Substitutions in a nanobody against a DUF1905 domain-containing protein

The target is a DUF1905 domain-containing protein.

Target sequence: MPEFHAEVRTEARANPFIELPEAMVLALGAGKRPPLKTTINGVPYRTRVAVYGGKYYLGLRQDVVKATGAVPGSTARISLELDEAPREVEVPADLARALAATPDAKAAFDGLAFTHRKEYVRWVEEAKRLETRRTRIARMVVMLQQGVKTPG

Starting nanobody, numbered sequentially along the chain: QVQLVESGGGSVQAGGSLRLSCAASGSTSNIYIMGWFRQAPGKEREGVAALNVRNGRTYYADSVKGRFTVSLDNAKNTVYLQMNSLKPEDTALYYCAAVPLYTRGYTYRLSPAYWGQGTQVTVSA

Predicted complex (target, then binder):
């Protein structure tokens, strides 16, 4: 997100923090505690949104305060964006072939959220015996055709 | 003060489409973010799609990427949500929200958000 300014606040026995509006936090599309890539007074800082008492915070560790100059009572210049996890899931060749052979299952798989794709691939890869792996691949194709988002 | 009025909700079968509208009125000159949020019964409110009004950058929840599109008509201060390929799990009360900026001594600060009353979207199997 483009830069904004906020007051650095503190409360007794707590690290300094910057309060973020709920709508801003949720707008990132990653729930209540999104991981963030931020800059604070131009200095990079990665952290996860903290939630206390129904409010949302960017917490500042002491080393971050020293590096940024964002002391309590000051106004900090802030930019933030979602710290995105890798969105691609490596699909093993045998599973990729099975999906490619079944276009509706392939489309359903590609339409899943990253975490659901990862769960399916993990479920197939966790099979220790080749026979079990083949069975899971076949079941996965059927479950995808039926709109089932996770292996269970 | 900003007032938000949602419209366009309704019932549709799975695979269908709806277009939601959110008109902003009042002190709208400094809106920073506008977006769509939803809450299903017994669940927490979640972000769906949003945009930064200043630069047009958009954000989407993973669950709606490729199916929903957020857009803005600056002349009307209206944000839209085009919802395609709707699924039963998209059933929820959909809220519009706006986060304004205010200026103070050459700084741009975030205000608390303003929320609409919500519009129901129901997707039947």
């Amino acid at each position: 997100m483009p830069e904004f300014h906020a007051e650095v606040r503190t409360e007794a026995r707590a690290n300094p923090f910057i309060e973020l509006p709920e709508a801003m936090v949720l707008a990132l599309g990653a729930g209540k505690r999104p991981p963030l890539k931020t800059t604070i007074n131009g200095v990079p800082y990665r952290t996860r949104v903290a939630v206390y008492g129904g409010k949302y915070y960017l917490g500042l560790r002491q080393d971050v305060v020293k590096a940024t100059g964002a002391v309590p009572g000051s106004t900090a210049r802030i930019s933030l964006e979602l710290d995105e996890a890798p969105r691609e899931v490596e699909v093993p060749a045998d599973l990729a072939r099975a999906l490619a052979a079944t276009p509706d299952a392939k489309a359903a798989f590609d339409g899943l959220a990253f975490t659901h794709r990862k769960e399916y691939v993990r479920w197939v890869e966790e099979a220790k015996r080749l026979e079990t792996r083949r069975t899971r691949i076949a079941r996965m194709v059927v479950m995808l055709q039926q709109g089932v988002k996770t292996p269970g | 003060q900003v007032q938000l009025v949602e419209s366009g909700g309704g019932s549709v079968q799975a695979g269908g489409s709806l277009r939601l509208s959110c008109a902003a009125s009042g002190s709208t000159s400094n809106i920073y973010i506008m977006g769509w949020f939803r809450q299903a019964p017994g669940k927490e409110r979640e972000g769906v799609a949003a945009l930064n009004v200043r630069n047009g950058r958009t954000y989407y929840a993973d669950s709606v990427k490729g199916r929903f599109t957020v857009s803005l008509d600056n002349a009307k201060n209206t944000v839209y949500l085009q919802m395609n390929s709707l699924k039963p799990e998209d059933t929820a009360l959909y809220y519009c929200a706006a986060v304004p900026l205010y200026t103070r001594g050459y700084t741009y600060r975030l205000s608390p958000a303003y929320w609409g009353q919500g519009t129901q979207v129901t997707v039947s199997a």

All structures and binding outcomes here are computed predictions, with no affinity measurement behind them.

Trial 1. Thr107Ser, in CDR3, is expected to reduce affinity sharply. The parent's threonine rests against His5, in a strand of the target, whereas the serine variant has no reliable modelled pose. Serine keeps the hydroxyl and loses only a methyl group, so the original contact does little to explain such a large effect. The starting design remains the parent.

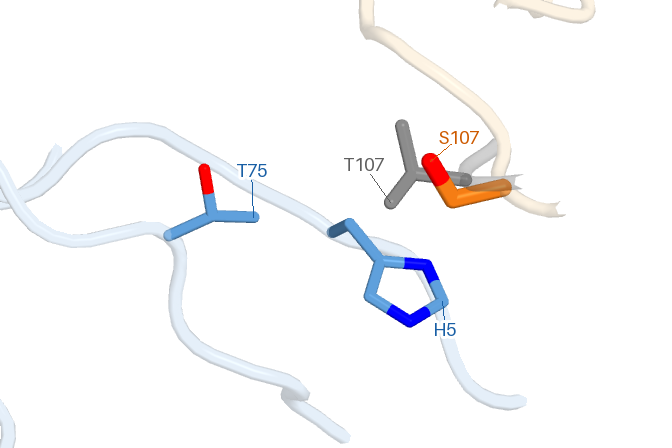
Thr107Ser laid onto the parent's pose near target His5 and Thr75, with the old side chain gray, the new one orange and target residues blue. Each close-up shows one of several predicted models, with close polar atoms joined by dashes; the text follows the consensus of the predictions, so the two can differ.

Trial 2. With Ser111Pro, also in CDR3, a large drop in affinity is expected. Ser111 only grazes target Pro21, and the variant cannot be placed on the target with confidence. Proline restricts the backbone and removes its amide hydrogen, which may disturb the loop in this particular sequence, but the contacts offer no explanation. The substitution is dropped.

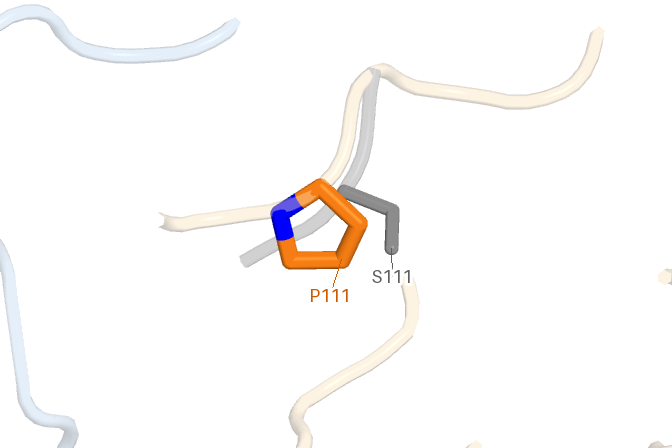
Ser111Pro, with no target residue near enough to be drawn.

Trial 3. Asn52Lys in CDR2, combined with Thr107Glu, Arg109Ile and Ser111Thr in CDR3, is expected to reduce affinity greatly. In the parent, Asn52 and Ser111 brush target Pro2 and Pro21, respectively. Thr107 and Arg109 both lie against target His5, and Arg109 also hydrogen-bonds to target Thr75. The variant yields no dependable complex. Isoleucine cannot make the arginine's side-chain hydrogen bonds, and two new charges arrive near the interface, but no single substitution can be blamed. None is kept.

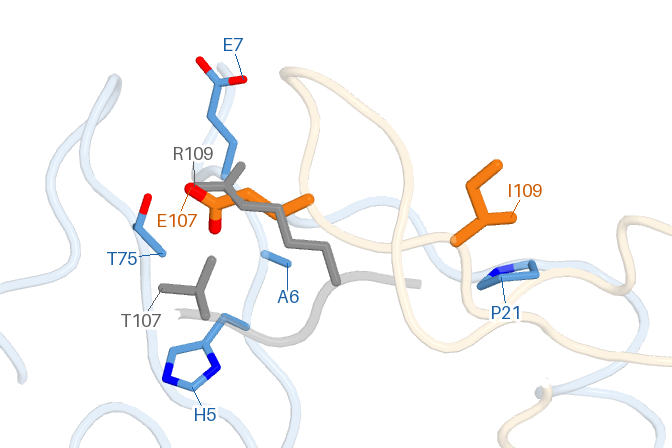
Arg109Ile and Thr107Glu laid onto the parent's pose, with target His5, Ala6, Glu7, Pro21 and Thr75.

Trial 4. Tyr32Phe in CDR1, Arg57Tyr and Tyr59His in CDR2, and Tyr108Trp in CDR3 together bring a steep expected loss of affinity. The parent's Tyr32 covers target Met1 and Pro2 and hydrogen-bonds to the Pro2 backbone. Arg57 forms a salt bridge with target Glu81, Tyr59 leans on target Met1 and Leu28, and the backbone of Tyr108 bonds to target His5. The variant has no trustworthy pose. Losing the Tyr32 hydroxyl or the Arg57 charge could matter, though this trial cannot separate the effects. The parent stands.

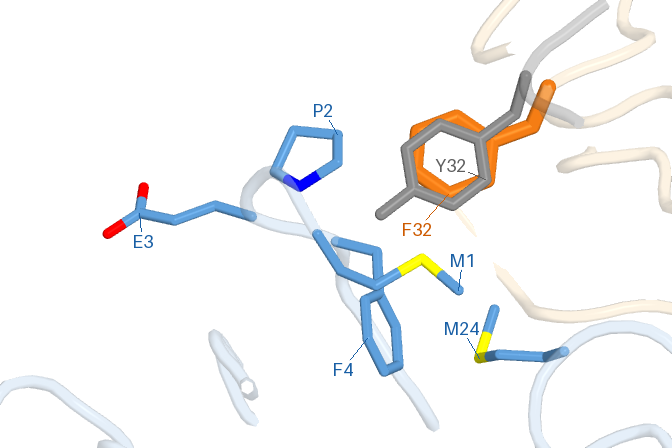
Tyr32Phe beside target Met1, Pro2, Glu3, Phe4 and Met24.

Trial 5. Ala113Asp, in CDR3, is expected to enhance affinity. Alanine hardly reaches target Ala23, while aspartate sits against target Pro21 and Ala23 and hydrogen-bonds to the backbone of Glu22 and Ala23. These last two residues begin a helix. A helix's first turn has unpaired amide hydrogens, so the short carboxylate side chain probably acts as a cap. Elsewhere, the binder's Tyr32 gains contact with target Met24, and its Val99 with both Pro21 and Met24. This variant becomes the parent.

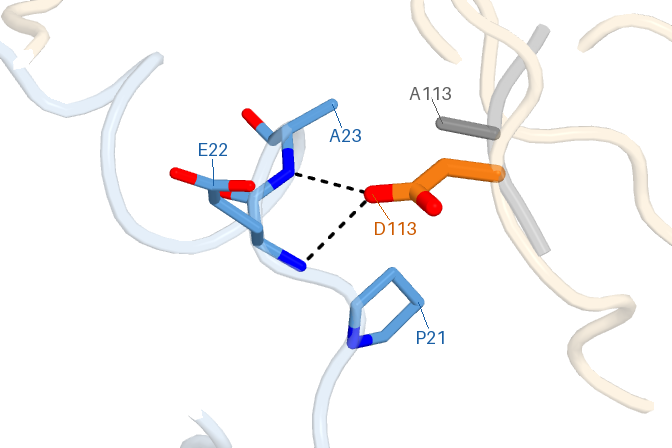
Ala113Asp with target Pro21, Glu22 and Ala23.

Trial 6. Next door in CDR3, Pro112Ser is expected to reduce affinity. Neither residue touches the target steadily, yet three contacts disappear: the hydrogen bonds from binder Tyr32 to target Pro2 and from binder Arg109 to target Thr75, and the packing of binder Val99 on target Pro21. The effect seems indirect, perhaps because proline helps shape this version of the loop. Pro112 stays.

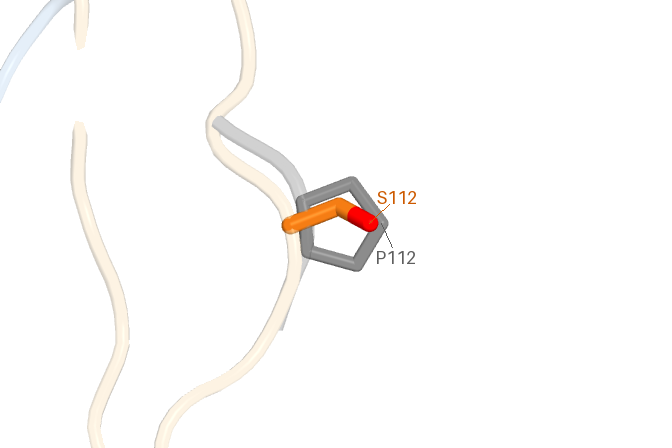
Pro112Ser, with no target residue within drawing range.

Trial 7. Affinity is expected to fall sharply with Ala97Met, at the base of CDR3. The alanine makes only glancing contact with target Ala23, and no convincing pose emerges for the methionine variant. There may be too little room for a long side chain where the target's helix meets the nanobody. The parent keeps its alanine.

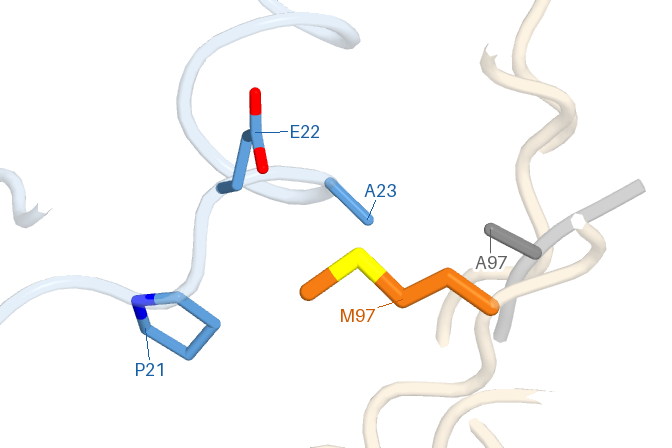
Ala97Met near target Pro21, Glu22 and Ala23.

Trial 8. Tyr108Arg, in CDR3, is expected to leave affinity about the same. Both residues use their backbone to make two hydrogen bonds with target His5, one of them to its backbone. Because these bonds need no side-chain atoms from the binder, an aromatic ring can apparently give way to a charged group at little cost. With no clear gain, the parent is retained.

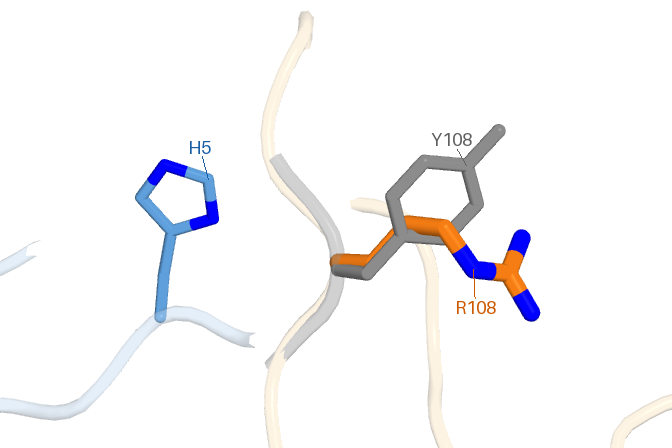
Tyr108Arg next to target His5.

Trial 9. For Ser111Gly, in CDR3, the expectation is a large reduction in affinity. The serine's light touch on target Pro21 seems too small to account for this, and the variant's pose is too uncertain to interpret. Glycine allows more backbone conformations and may loosen the loop. It is not carried forward.

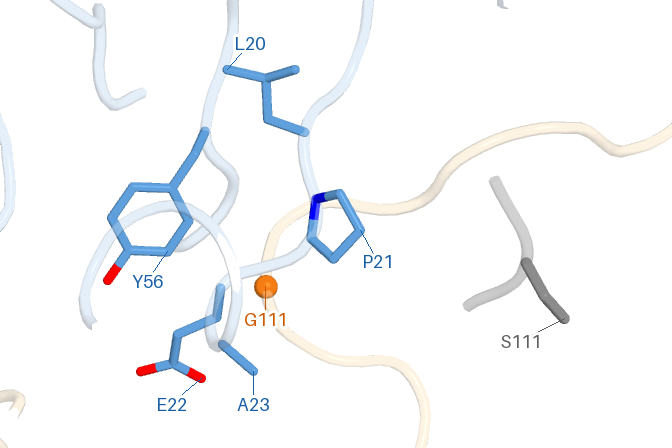
Ser111Gly laid onto the parent's pose, with target Leu20, Pro21, Glu22, Ala23 and Tyr56.

Trial 10. Four CDR3 substitutions, Tyr106Thr, Thr107Ser, Tyr108Arg and Asp113Ala, are jointly expected to reduce affinity. Thr106 skims target His5, where tyrosine had no lasting contact. Ser107 still packs against His5, so the result of trial 1 depends on context, and Arg108 preserves the backbone bonds. Ala113 gives up the helix-capping bonds and only grazes target Ala23, while binder Val99 loses target Met24. Undoing trial 5 is the likeliest cause, although it is not isolated here. The parent is unchanged.

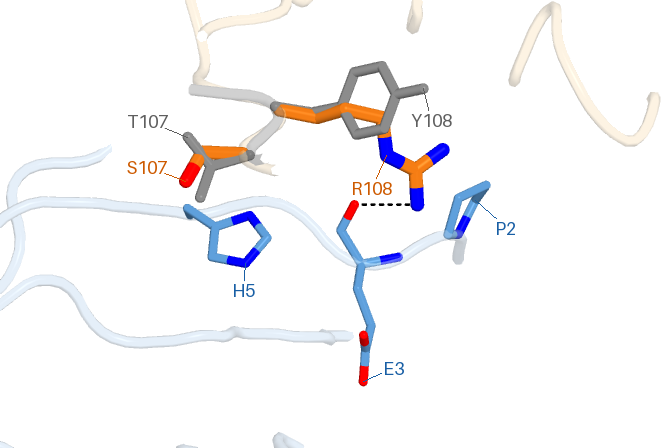
Tyr108Arg and Thr107Ser with target Pro2, Glu3 and His5.

Trial 11. A gain in affinity is expected from Asn52Ile, in CDR2. In this parent, asparagine packs against target Pro2 alone, whereas isoleucine reaches both Met1 and Pro2. These N-terminal side chains are nonpolar, so a branched hydrocarbon probably suits them better than an amide, which is costly to bury without hydrogen-bond partners. The new parent carries Ile52 and Asp113.

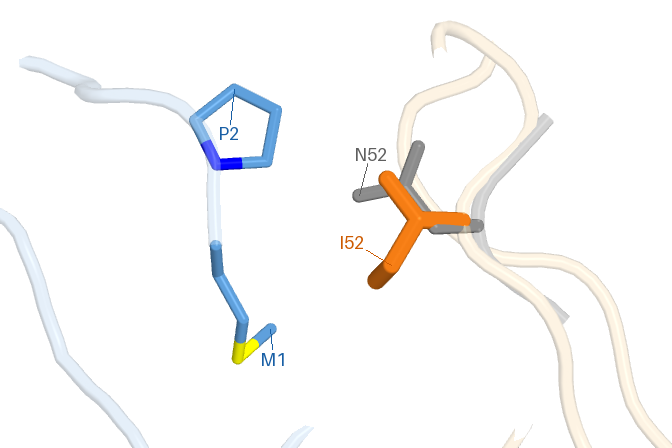
Asn52Ile with target Met1 and Pro2.

Trial 12. Arg109Pro, in CDR3, is expected to reduce affinity by a wide margin. Arginine packs against target Thr75 and hydrogen-bonds to it, while proline merely brushes target His5. Contacts also change around the target's helix. Binder Ile33, Phe37 and Ala50 pick up target Ala23, Glu22 and Leu26, respectively, but binder Phe37, Glu44 and Asp113 lose their packing on target Ala27, Lys32 and Ala23. Proline may distort the segment running along the target's strand, as well as removing a polar contact. Arg109 is kept.

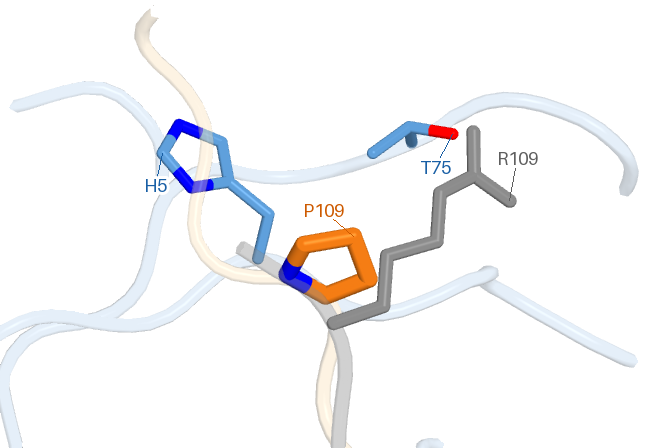
Arg109Pro near target His5 and Thr75.

Trial 13. Leu110Met, in CDR3, carries a large expected penalty in affinity. Leucine nestles among target Phe4, Pro21 and Met24, and its backbone bonds to that of target His5. Methionine makes no stable contact, and the nanobody shifts on the target. Although both side chains are hydrophobic, the compact leucine may fit this patch better than a longer, more flexible chain. The substitution is discarded.

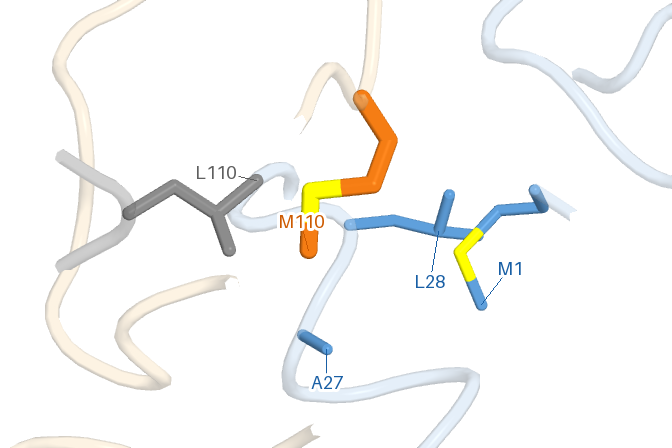
Leu110Met, with the parent laid onto the variant's pose and target Met1, Ala27 and Leu28 drawn.

Trial 14. Asn55Thr in CDR2, together with Tyr108Arg, Ser111Pro and Pro112Ser in CDR3, is expected to enhance affinity. Thr55 packs against target Pro2, which asparagine only grazed. Arg108 trades its backbone bonds for packing on target His5 and Thr75, and binder Arg109 now pairs with the His5 backbone. Pro111 extends from serine's faint Pro21 contact to cover target Phe4, Pro21 and Met24, the patch that Leu110 held. Ser112 lightly touches Pro21, where proline had no steady contact. Binder Ile33 gains target Ala27 and Leu101 gains Phe4, while Val99 loses Pro21, Thr107 loses His5 and Arg109 loses its bond to Thr75.

The loop appears to have slid along the target by one residue. That could explain why Ser111Pro and Pro112Ser, each unfavorable alone in earlier parents, are accommodated here, although no one substitution can take the credit. All four pass into the new parent.

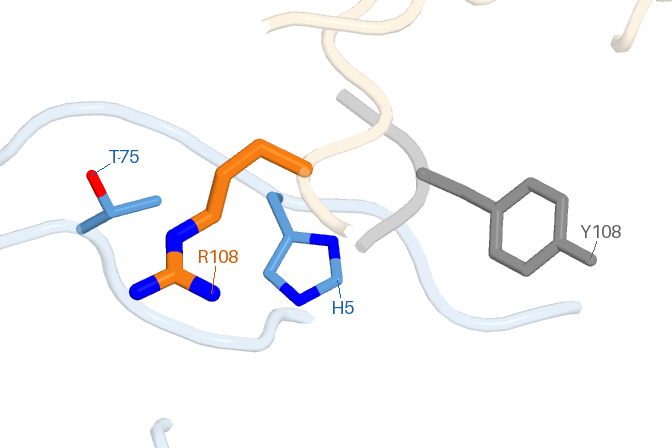
Tyr108Arg with target His5 and Thr75, the previous parent laid onto the variant's pose.

Trial 15. Asp113Tyr, in CDR3, is expected to reduce affinity severely. Aspartate packs against target Pro21 and Ala23 and bonds to the backbone of Glu22 and Ala23, whereas the tyrosine variant has no credible pose. A bulky ring probably cannot reproduce the close-fitting helix cap, in keeping with the poorer showing of alanine here. Asp113 stays.

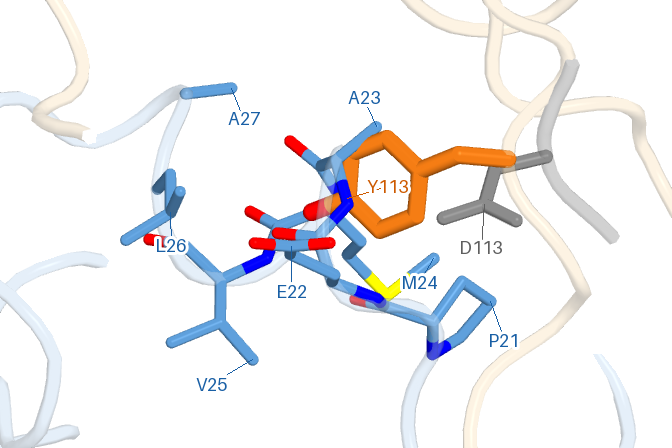
Asp113Tyr laid onto the parent's pose, with target residues Pro21 through Ala27.

The best design overall comes from trial 14 and carries Asn52Ile, Asn55Thr, Tyr108Arg, Ser111Pro, Pro112Ser and Ala113Asp. Its interface is modelled with confidence, and its predicted affinity is far above that of the starting nanobody.

Final sequence: QVQLVESGGGSVQAGGSLRLSCAASGSTSNIYIMGWFRQAPGKEREGVAALIVRTGRTYYADSVKGRFTVSLDNAKNTVYLQMNSLKPEDTALYYCAAVPLYTRGYTRRLPSDYWGQGTQVTVSA

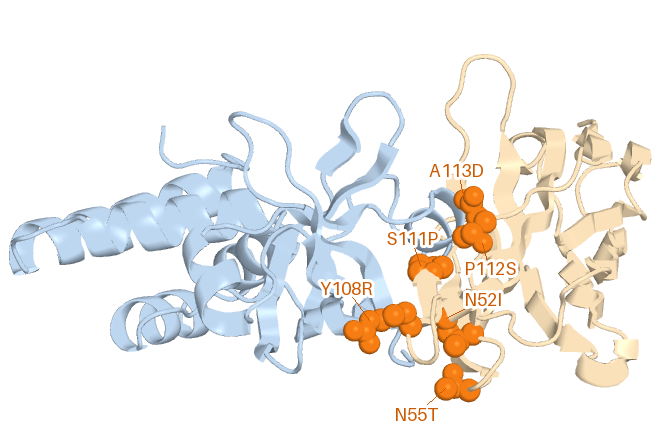
The final complex, with the target pale blue, the binder pale orange and side chains that differ from the start as orange spheres.

Against this target, the predictions favor aspartate at binder position 113 to cap the helix, and a nonpolar side chain such as Ile52 against target Met1 and Pro2. These are the two gains traced to single substitutions. They also favor a compact hydrophobic residue on target Phe4, Pro21 and Met24, either Leu110 or Pro111 depending on the loop's register, with a nearby stretch of backbone bonded to target His5.

Around this core, the binder's Tyr32 holds the target's N-terminus, and its Phe37 and Trp115 lie against the helix. Salt bridges join binder Glu44, Arg45 and Arg57 to target Lys32, Glu22 and Glu84, respectively, though none of these supporting contacts is tested alone. The predictions disfavor bulk at binder positions 97 and 113, proline at 109, methionine at 110 and glycine at 111. Changes at 107, 111 and 112 are best judged together with their neighbors, since their effects appear to depend on the rest of the loop.